The target was the biofilm-associated protein BapA-like prefix-like domain-containing protein from Acinetobacter.

Target sequence: MANVKIVSKKTHEILLEGQKDSLTLLEPSVVLLQVDIKDVNRIEKDGRNVKVTLKSGEVIIISDFFDSNGSGDSSKNTLAFENGLCI

Starting binder, a nanobody numbered sequentially along the chain shown: QVQLVESGGGLVQTGGSLRLSCAASGRTDSIILLGWFRQAPGKEREFVSSILWNGDQEFYANSVKGRFTISRDNAKNTVYLQMNSLKAEDTAVYYCAALVTRRGPLRQPESYDYWGQGTQVTVSS

This is the structural model for those sequences.
Amino acid sequence: MANVKIVSKKTHEILLEGQKDSLTLLEPSVVLLQVDIKDVNRIEKDGRNVKVTLKSGEVIIISDFFDSNGSGDSSKNTLAFENGLCI
Amino acid sequence: QVQLVESGGGLVQTGGSLRLSCAASGRTDSIILLGWFRQAPGKEREFVSSILWNGDQEFYANSVKGRFTISRDNAKNTVYLQMNSLKAEDTAVYYCAALVTRRGPLRQPESYDYWGQGTQVTVSS
Repeated sequence: MANVKIVSKKTHEILLEGQKDSLTLLEPSVVLLQVDIKDVNRIEKDGRNVKVTLKSGEVIIISDFFDSNGSGDSSKNTLAFENGLCI
Repeated sequence: QVQLVESGGGLVQTGGSLRLSCAASGRTDSIILLGWFRQAPGKEREFVSSILWNGDQEFYANSVKGRFTISRDNAKNTVYLQMNSLKAEDTAVYYCAALVTRRGPLRQPESYDYWGQGTQVTVSS
């Protein structure tokens, strides 16, 4: 079960907190995903989105994470996991 | 262009409840967020709540979290603000606002492109 927190990089305010499997980022943010990285099966770029697939089979989609649809990984956003790992 | 019409304001005692409505018309398919700001006399307009127009994301100011609930009726292009446990400090003109372009932080009034005329909410003891 994944709880998430979205924090604005500009204002440092908590924008959203709760259990979600789909999120859309509206401003440069830190996404805090309460998931240990060892429970993650895959992390994939899909267009501008991040797709996190857990070993449980649960999928979490973070939309508008990357700056572009292309092959580049440029982003104004940060994804952080429970153990402090960031990507 | 988007037109926004608020309704549901009024006078209510402390601890009471009101439900505000914001009906959107025009190019509503362009809306990213629809939500509420409020302005008390002599104060700046402040963020209350907004909802992702085509999604399941709701945003709340800390001062209203747990007391106010935002919701959407897709069929009516209408957003509701259920206001419970009202306090004197909730007294303000409440404005509906639509974000169509991503120009800045979602809690700043300058990020919103279209505004309603406002509805007065007065909370008395």

Structures and binding outcomes alike were computed, the outcomes being a model's judgement of each interface, and nothing was measured.

### Mutant 1: Gln108His

The first replacement exchanged Gln108, in CDR3, for histidine. In the starting design this glutamine made only marginal contact with the target's Thr11. Against the target, the Gln108His mutant was predicted to perform better than the starting design, and it became the running best. His108 still met Thr11 only marginally, so the contacts do not account for the gain.

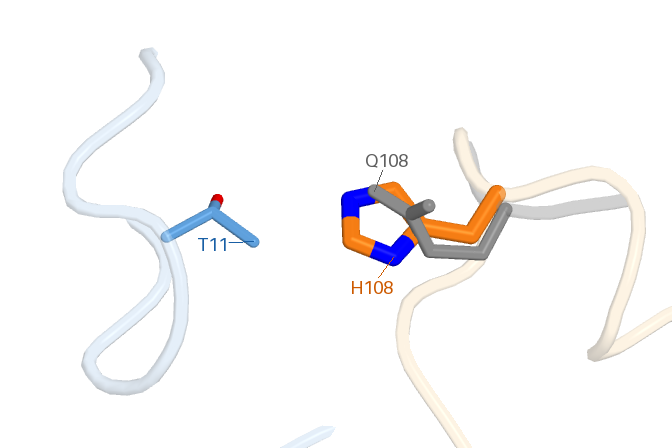
Gln108His beside the target's Thr11, with the old side chain in gray, the new one in orange and the target's residues in blue. In every panel, a dashed line is a polar contact in that particular model; the discussion ignores those that don't recur across predictions.

### Mutant 2: Phe59Leu

Phe59, in CDR2, packed against the target's Leu15, Leu16 and Leu26. Here it was replaced by leucine. For Phe59Leu, predicted binding went down by a large margin, and Phe59 was kept. The model no longer placed the interface dependably, so no new contacts could be read. Leucine is smaller and lacks the aromatic ring, and probably filled this greasy patch less well.

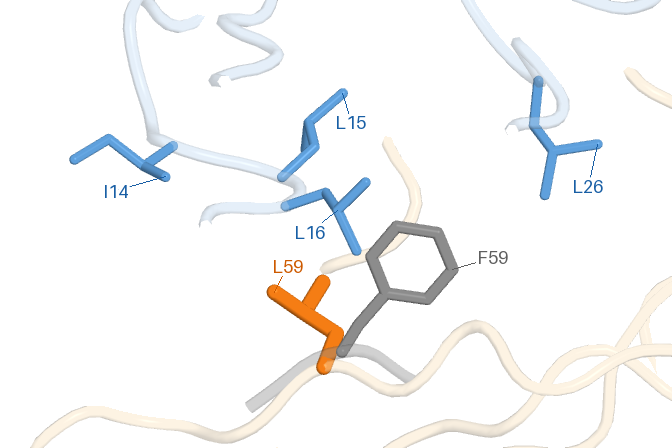
Phe59Leu with the target's Ile14, Leu15, Leu16 and Leu26.

### Mutant 3: Arg102Asn

Arg102, in CDR3, formed a salt bridge with the target's Asp64 and used its side chain to hydrogen-bond to the backbone of Leu25, although it also lay near the like-charged Arg48. Asparagine took its place. Introducing Arg102Asn into the binder left its predicted affinity about the same, and the running best stood. The binder was, however, modelled in a different pose: Asn102 hydrogen-bonded to the target's Asp36, packed against Asn83 and shared a backbone-to-backbone hydrogen bond with Leu85. The similar outcome therefore says little about asparagine in the original arrangement.

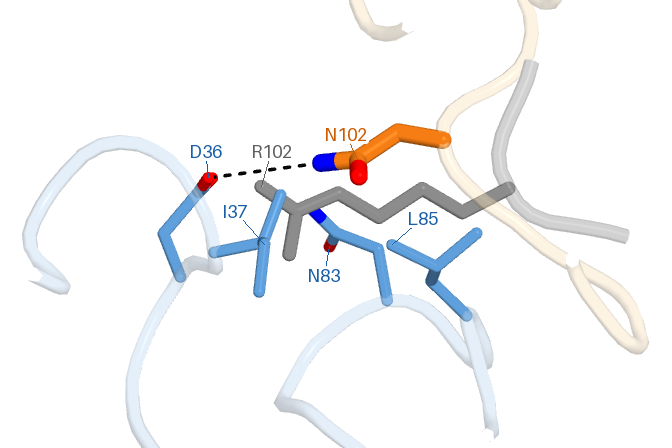
Arg102Asn with the target's Asp36, Ile37, Asn83 and Leu85, the old binder laid onto the new pose.

### Mutant 4: Arg107Gly

Arg107, also in CDR3, packed against the target's Leu15 and hydrogen-bonded through its side chain to the backbone of Ile14 and Leu15. The replacement was glycine. Arg107Gly was annotated as strongly affinity-reducing in the prediction, and Arg107 was retained. No trustworthy placement emerged for the mutant. Glycine has no side chain with which to pack or hydrogen-bond, which probably explains much of the loss.

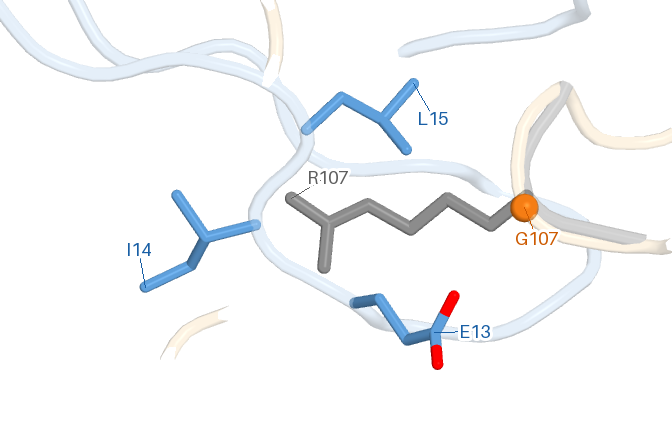
Arg107Gly with the target's Glu13, Ile14 and Leu15, the mutant laid onto the earlier design's pose.

### Mutant 5: Pro105Glu

Pro105, in CDR3, rested against the target's Lys10 and Thr11. Glutamate was substituted for it. Against the target, the Pro105Glu mutant was predicted to perform worse than the running best, which was left unchanged. Glu105 did form a salt bridge with Lys10, and Arg107 formed one with Glu13, but the new side chain also lay against the target's Glu27. Crowding two acidic groups together may have offset the gain in salt bridges.

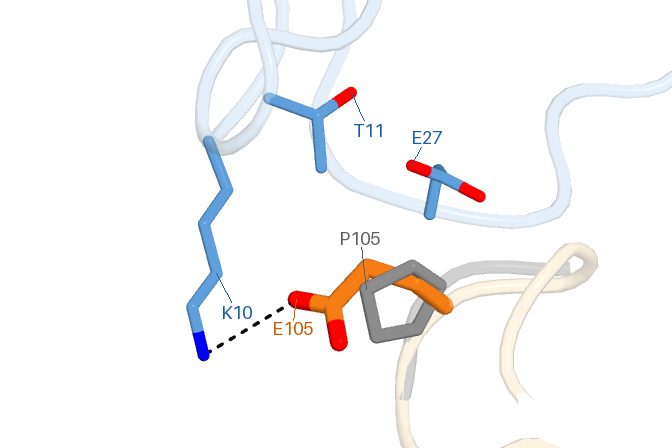
Pro105Glu with the target's Lys10, Thr11 and Glu27.

### Mutant 6: Leu52Val

Leu52, in CDR2, packed against the target's Leu26. Valine, also hydrophobic but shorter, replaced it. For Leu52Val, predicted binding went down by a large margin, so Leu52 remained. Val52 kept only slight contact with Leu26, presumably because its side chain was too small to fill the same space.

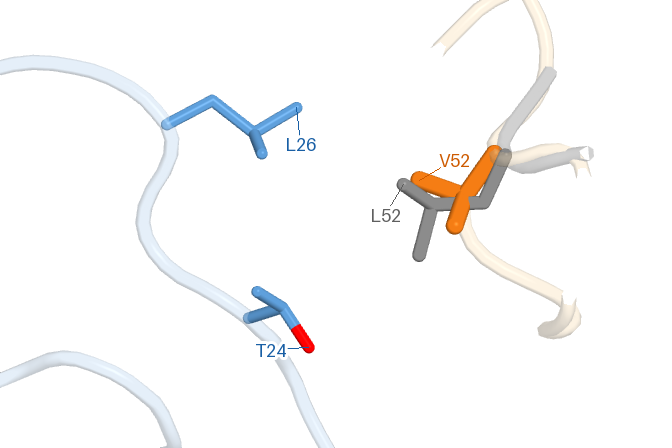
Leu52Val with the target's Thr24 and Leu26.

### Mutant 7: Glu58Tyr/Phe59Ile/Pro105Gly

Three replacements were combined. Glu58, in CDR2, made only marginal contact with the target's Leu16; its neighbour Phe59 packed against Leu15, Leu16 and Leu26; and Pro105 sat against Lys10 and Thr11. Introducing Glu58Tyr/Phe59Ile/Pro105Gly into the binder lowered its predicted affinity sharply, and none of the three was carried forward. The interface could not be modelled with confidence. Losing the aromatic ring at 59 is a plausible contributor, but the shares of the three changes cannot be separated.

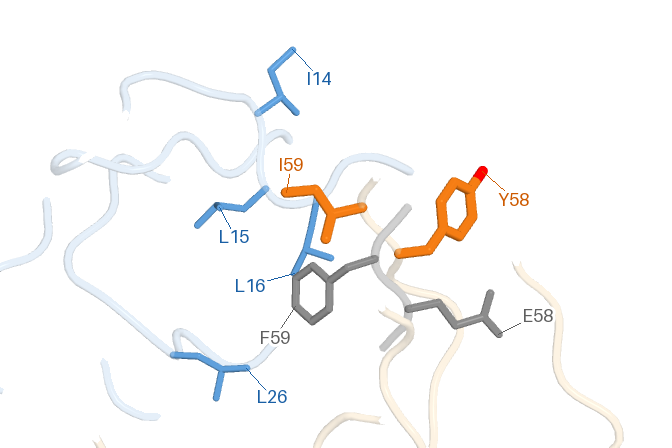
Glu58Tyr and Phe59Ile with the target's Ile14, Leu15, Leu16 and Leu26.

### Mutant 8: Gln57Tyr

Gln57, in CDR2, packed against the target's Leu16, Leu23 and Thr24, and its side chain hydrogen-bonded to the backbone of Thr24. Tyrosine was put in its place. Gln57Tyr was annotated as strongly affinity-reducing in the prediction, and Gln57 was kept. The model gave no reliable view of Tyr57. The bulkier aromatic side chain probably fitted poorly where glutamine had combined packing with a hydrogen bond.

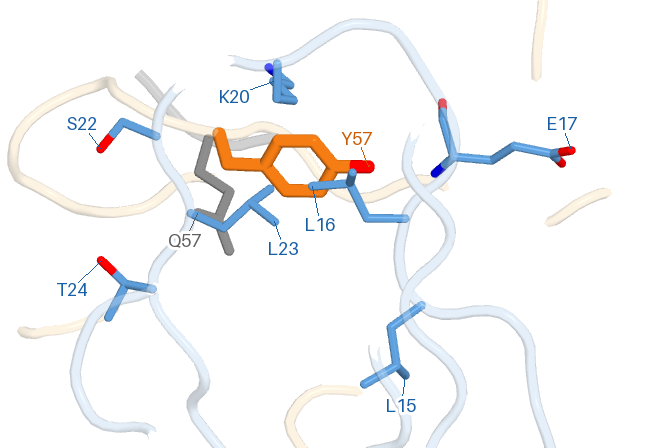
Gln57Tyr with the target's Leu15, Leu16, Glu17, Lys20, Ser22, Leu23 and Thr24, the mutant laid onto the earlier design's pose.

### Mutant 9: Leu33Met/Asp56Pro/Leu106Arg

This mutant changed all three CDRs. Leu33, in CDR1, packed against the target's Leu26; Asp56, in CDR2, hydrogen-bonded through its backbone to Lys20; and Leu106, in CDR3, packed against Leu15 and Leu26 while its backbone hydrogen-bonded to Glu27. Against the target, the Leu33Met/Asp56Pro/Leu106Arg mutant was predicted to perform far worse than the running best, which stayed as it was. No firm set of contacts replaced the old ones. A charged arginine among leucines is a likely burden, though its effect was not isolated.

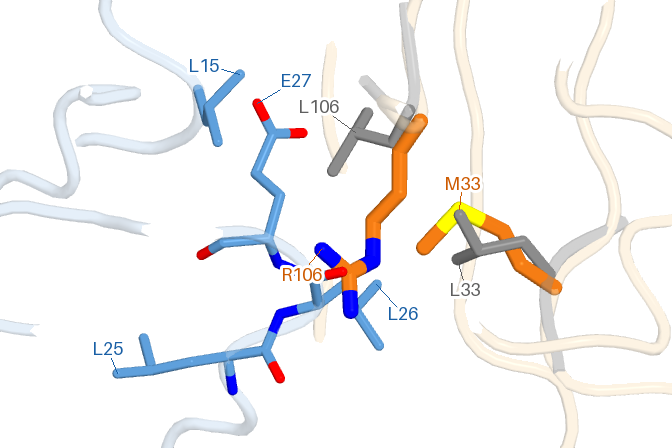
Leu33Met and Leu106Arg with the target's Leu15, Leu25, Leu26 and Glu27, the mutant laid onto the earlier design's pose.

### Mutant 10: Glu58Thr/Pro105Phe/Leu106Glu

Glu58 was again only marginally in contact with the target's Leu16, Pro105 lay against Lys10 and Thr11, and Leu106 held Leu15, Leu26 and Glu27 as before. For Glu58Thr/Pro105Phe/Leu106Glu, predicted binding went down by a large margin, and all three original residues were retained. The new side chains had no dependable modelled position. Glutamate at 106 would bring negative charge to a hydrophobic patch and near the target's Glu27, a probable but unisolated cause.

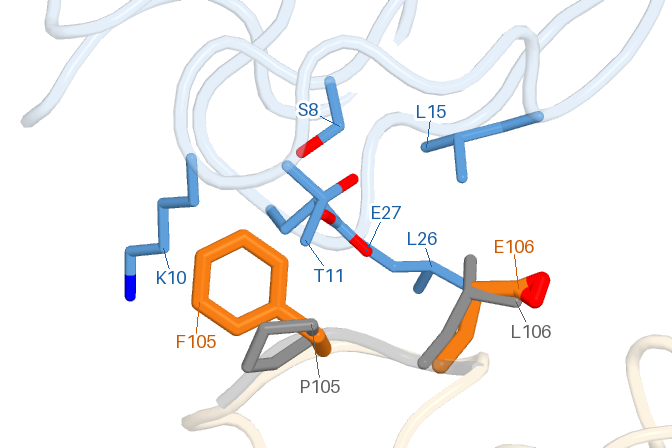
Pro105Phe and Leu106Glu with the target's Ser8, Lys10, Thr11, Leu15, Leu26 and Glu27, the mutant laid onto the earlier design's pose.

### Mutant 11: Phe59Ile/Leu106Ala/Arg107Asn

The three residues replaced here all touched the target's Leu15. Phe59 also packed against Leu16 and Leu26, Leu106 against Leu26 with a backbone hydrogen bond to Glu27, and Arg107 hydrogen-bonded to the backbone of Ile14 and Leu15. Introducing Phe59Ile/Leu106Ala/Arg107Asn into the binder lowered its predicted affinity sharply, and the running best was unchanged. The modelled interface was too uncertain to interpret. All three new side chains are smaller, so reduced packing is a reasonable inference for the set as a whole.

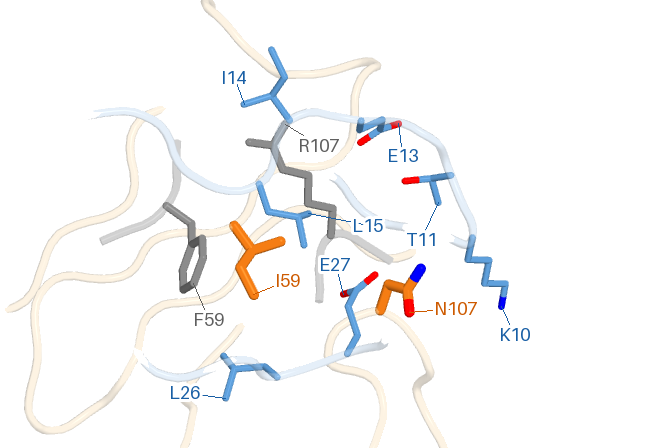
Phe59Ile and Arg107Asn with the target's Lys10, Thr11, Glu13, Ile14, Leu15, Leu26 and Glu27.

### Mutant 12: Leu52Met/Asp56Ser/Arg107Tyr

Leu52 packed against the target's Leu26, the backbone of Asp56 hydrogen-bonded to Lys20, and Arg107 packed against Leu15 while hydrogen-bonding to the backbone of Ile14 and Leu15. Leu52Met/Asp56Ser/Arg107Tyr was annotated as strongly affinity-reducing in the prediction, and none of it was adopted. With no confident placement and three simultaneous changes, the cause could not be assigned.

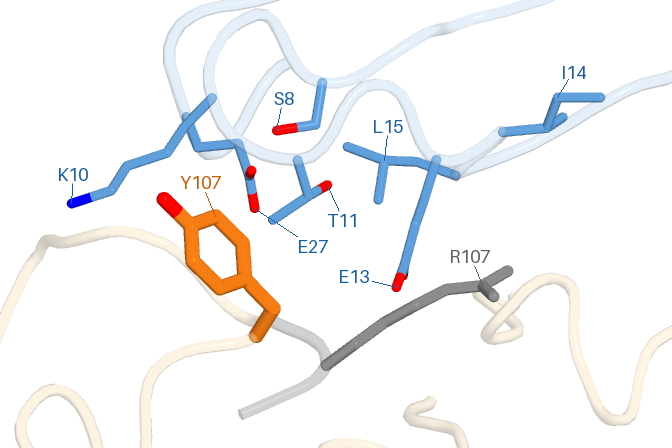
Arg107Tyr with the target's Ser8, Lys10, Thr11, Glu13, Ile14, Leu15 and Glu27.

### Mutant 13: Leu106Ile

Leu106, which packed against the target's Leu15 and Leu26 and hydrogen-bonded through its backbone to Glu27, was replaced by isoleucine alone. Against the target, the Leu106Ile mutant was predicted to perform better than the running best, and Ile106 was carried forward. It kept Leu26 and the backbone hydrogen bond but lost the packing on Leu15. Isoleucine preserved the hydrophobic character of the position, yet the contacts do not explain why it surpassed leucine.

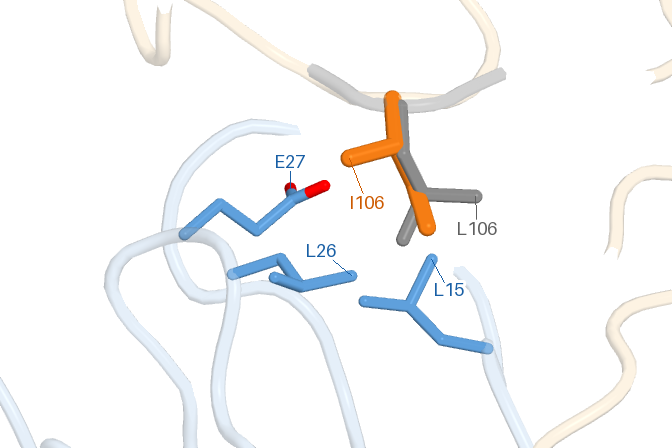
Leu106Ile with the target's Leu15, Leu26 and Glu27.

### Mutant 14: Glu58Thr/Arg107Leu/Asp113Gly

Glu58 made marginal contact with the target's Leu16. Arg107 packed against Leu15 and hydrogen-bonded to the backbone of Ile14, while Asp113, in CDR3, had no steady contact with the target. For Glu58Thr/Arg107Leu/Asp113Gly, predicted binding went up, and all three replacements joined the running best. Leu107 packed against Glu13 and Leu15, Ile106 regained Leu15, and His108 gained a hydrogen bond to Glu13. Thr58 and Gly113 changed little in direct contact. Hydrophobic Leu107 probably suited Leu15, but the gain belongs to the set.

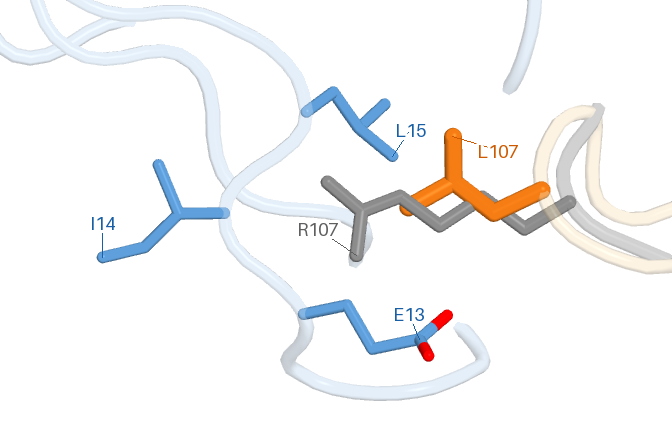
Arg107Leu with the target's Glu13, Ile14 and Leu15.

### Mutant 15: Arg102Asn, in the new running best

The earlier replacement at 102 was repeated in the updated binder. Arg102 still bridged to the target's Asp64, hydrogen-bonded to the backbone of Leu25 and lay near Arg48. Introducing Arg102Asn into this binder lowered its predicted affinity sharply, and Arg102 was kept. The pose shifted, Asn102 made only slight contact with Leu26, and Ile106 lost its packing on Leu15. Asparagine is shorter and uncharged, so it could not replace the salt bridge, a likely part of the loss.

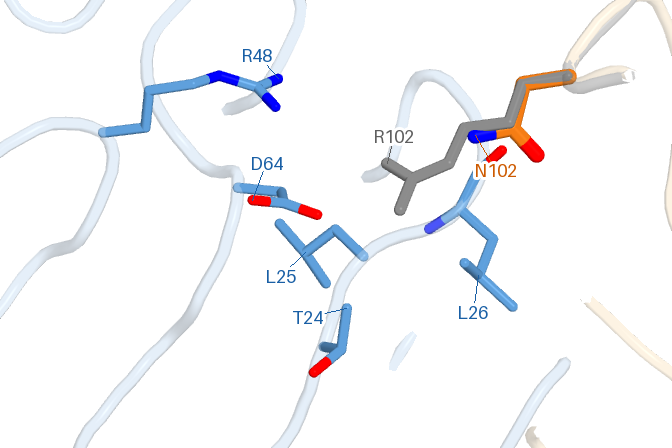
Arg102Asn with the target's Thr24, Leu25, Leu26, Arg48 and Asp64.

### Mutant 16: Ile32Met/Phe59Trp/Ile106Tyr

Ile32, in CDR1, only grazed the target's Leu26. Phe59 packed against Leu15, Leu16 and Leu26, and Ile106 against Leu15 and Leu26 with its backbone hydrogen bond to Glu27. Ile32Met/Phe59Trp/Ile106Tyr was annotated as strongly affinity-reducing in the prediction, and the running best was retained. No reliable interface was modelled. The larger aromatic side chains at 59 and 106 may have been too bulky, though neither was tested alone.

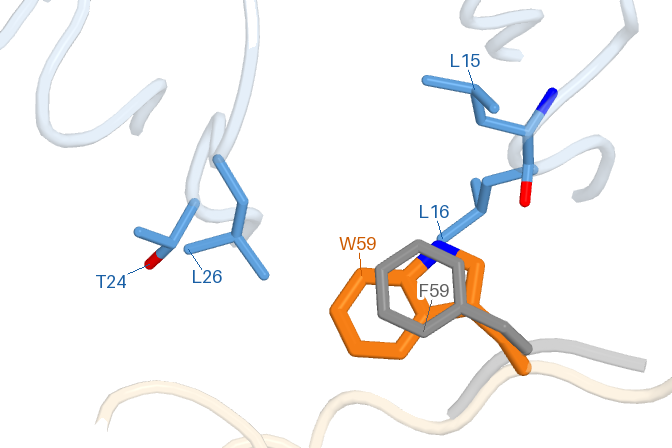
Phe59Trp with the target's Leu15, Leu16, Thr24 and Leu26.

### The overall best

The best design was the product of mutant 14, carrying Gln108His, Leu106Ile, Glu58Thr, Arg107Leu and Asp113Gly. It was predicted to bind far better than the starting design.

Final binder: QVQLVESGGGLVQTGGSLRLSCAASGRTDSIILLGWFRQAPGKEREFVSSILWNGDQTFYANSVKGRFTISRDNAKNTVYLQMNSLKAEDTAVYYCAALVTRRGPILHPESYGYWGQGTQVTVSS

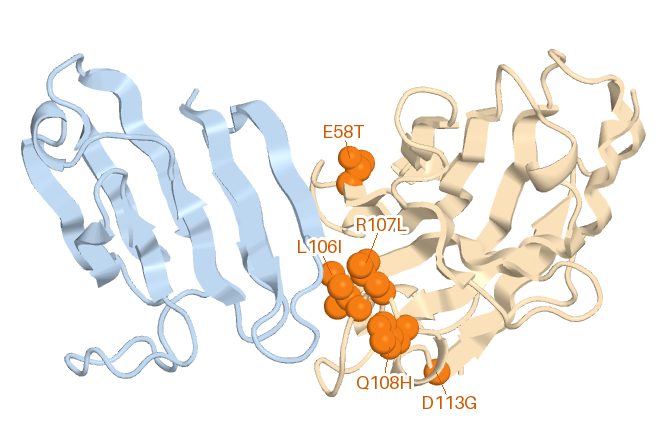
The whole final complex, with the target in pale blue, the binder in pale orange and the side chains that differ from the start as orange spheres.

### What this target wants from a binder

The predictions favor a hydrophobic core over the target's Leu15, Leu16 and Leu26. Binder positions 33, 52, 59 and 106 carry it. Phenylalanine was the best residue tried at 59, and leucine at 52, where even valine was costly. Isoleucine was favored at 106; charged, very small or aromatic residues there appeared only in failed combinations, so their individual costs remain uncertain. Leucine at 33 is best kept for now, since methionine was tried only alongside other changes.

Around that core, the predictions favor specific polar contacts. Gln57 should keep its packing and its hydrogen bond to the Thr24 backbone, and Arg102 its salt bridge with Asp64, particularly in the final binder. Position 107 needs a side chain that reaches Leu15: glycine failed alone, while leucine succeeded within a set. Histidine suited 108, and proline was safer than glutamate at 105. Threonine at 58 and glycine at 113 were acceptable in the best design, but their separate contributions are unknown.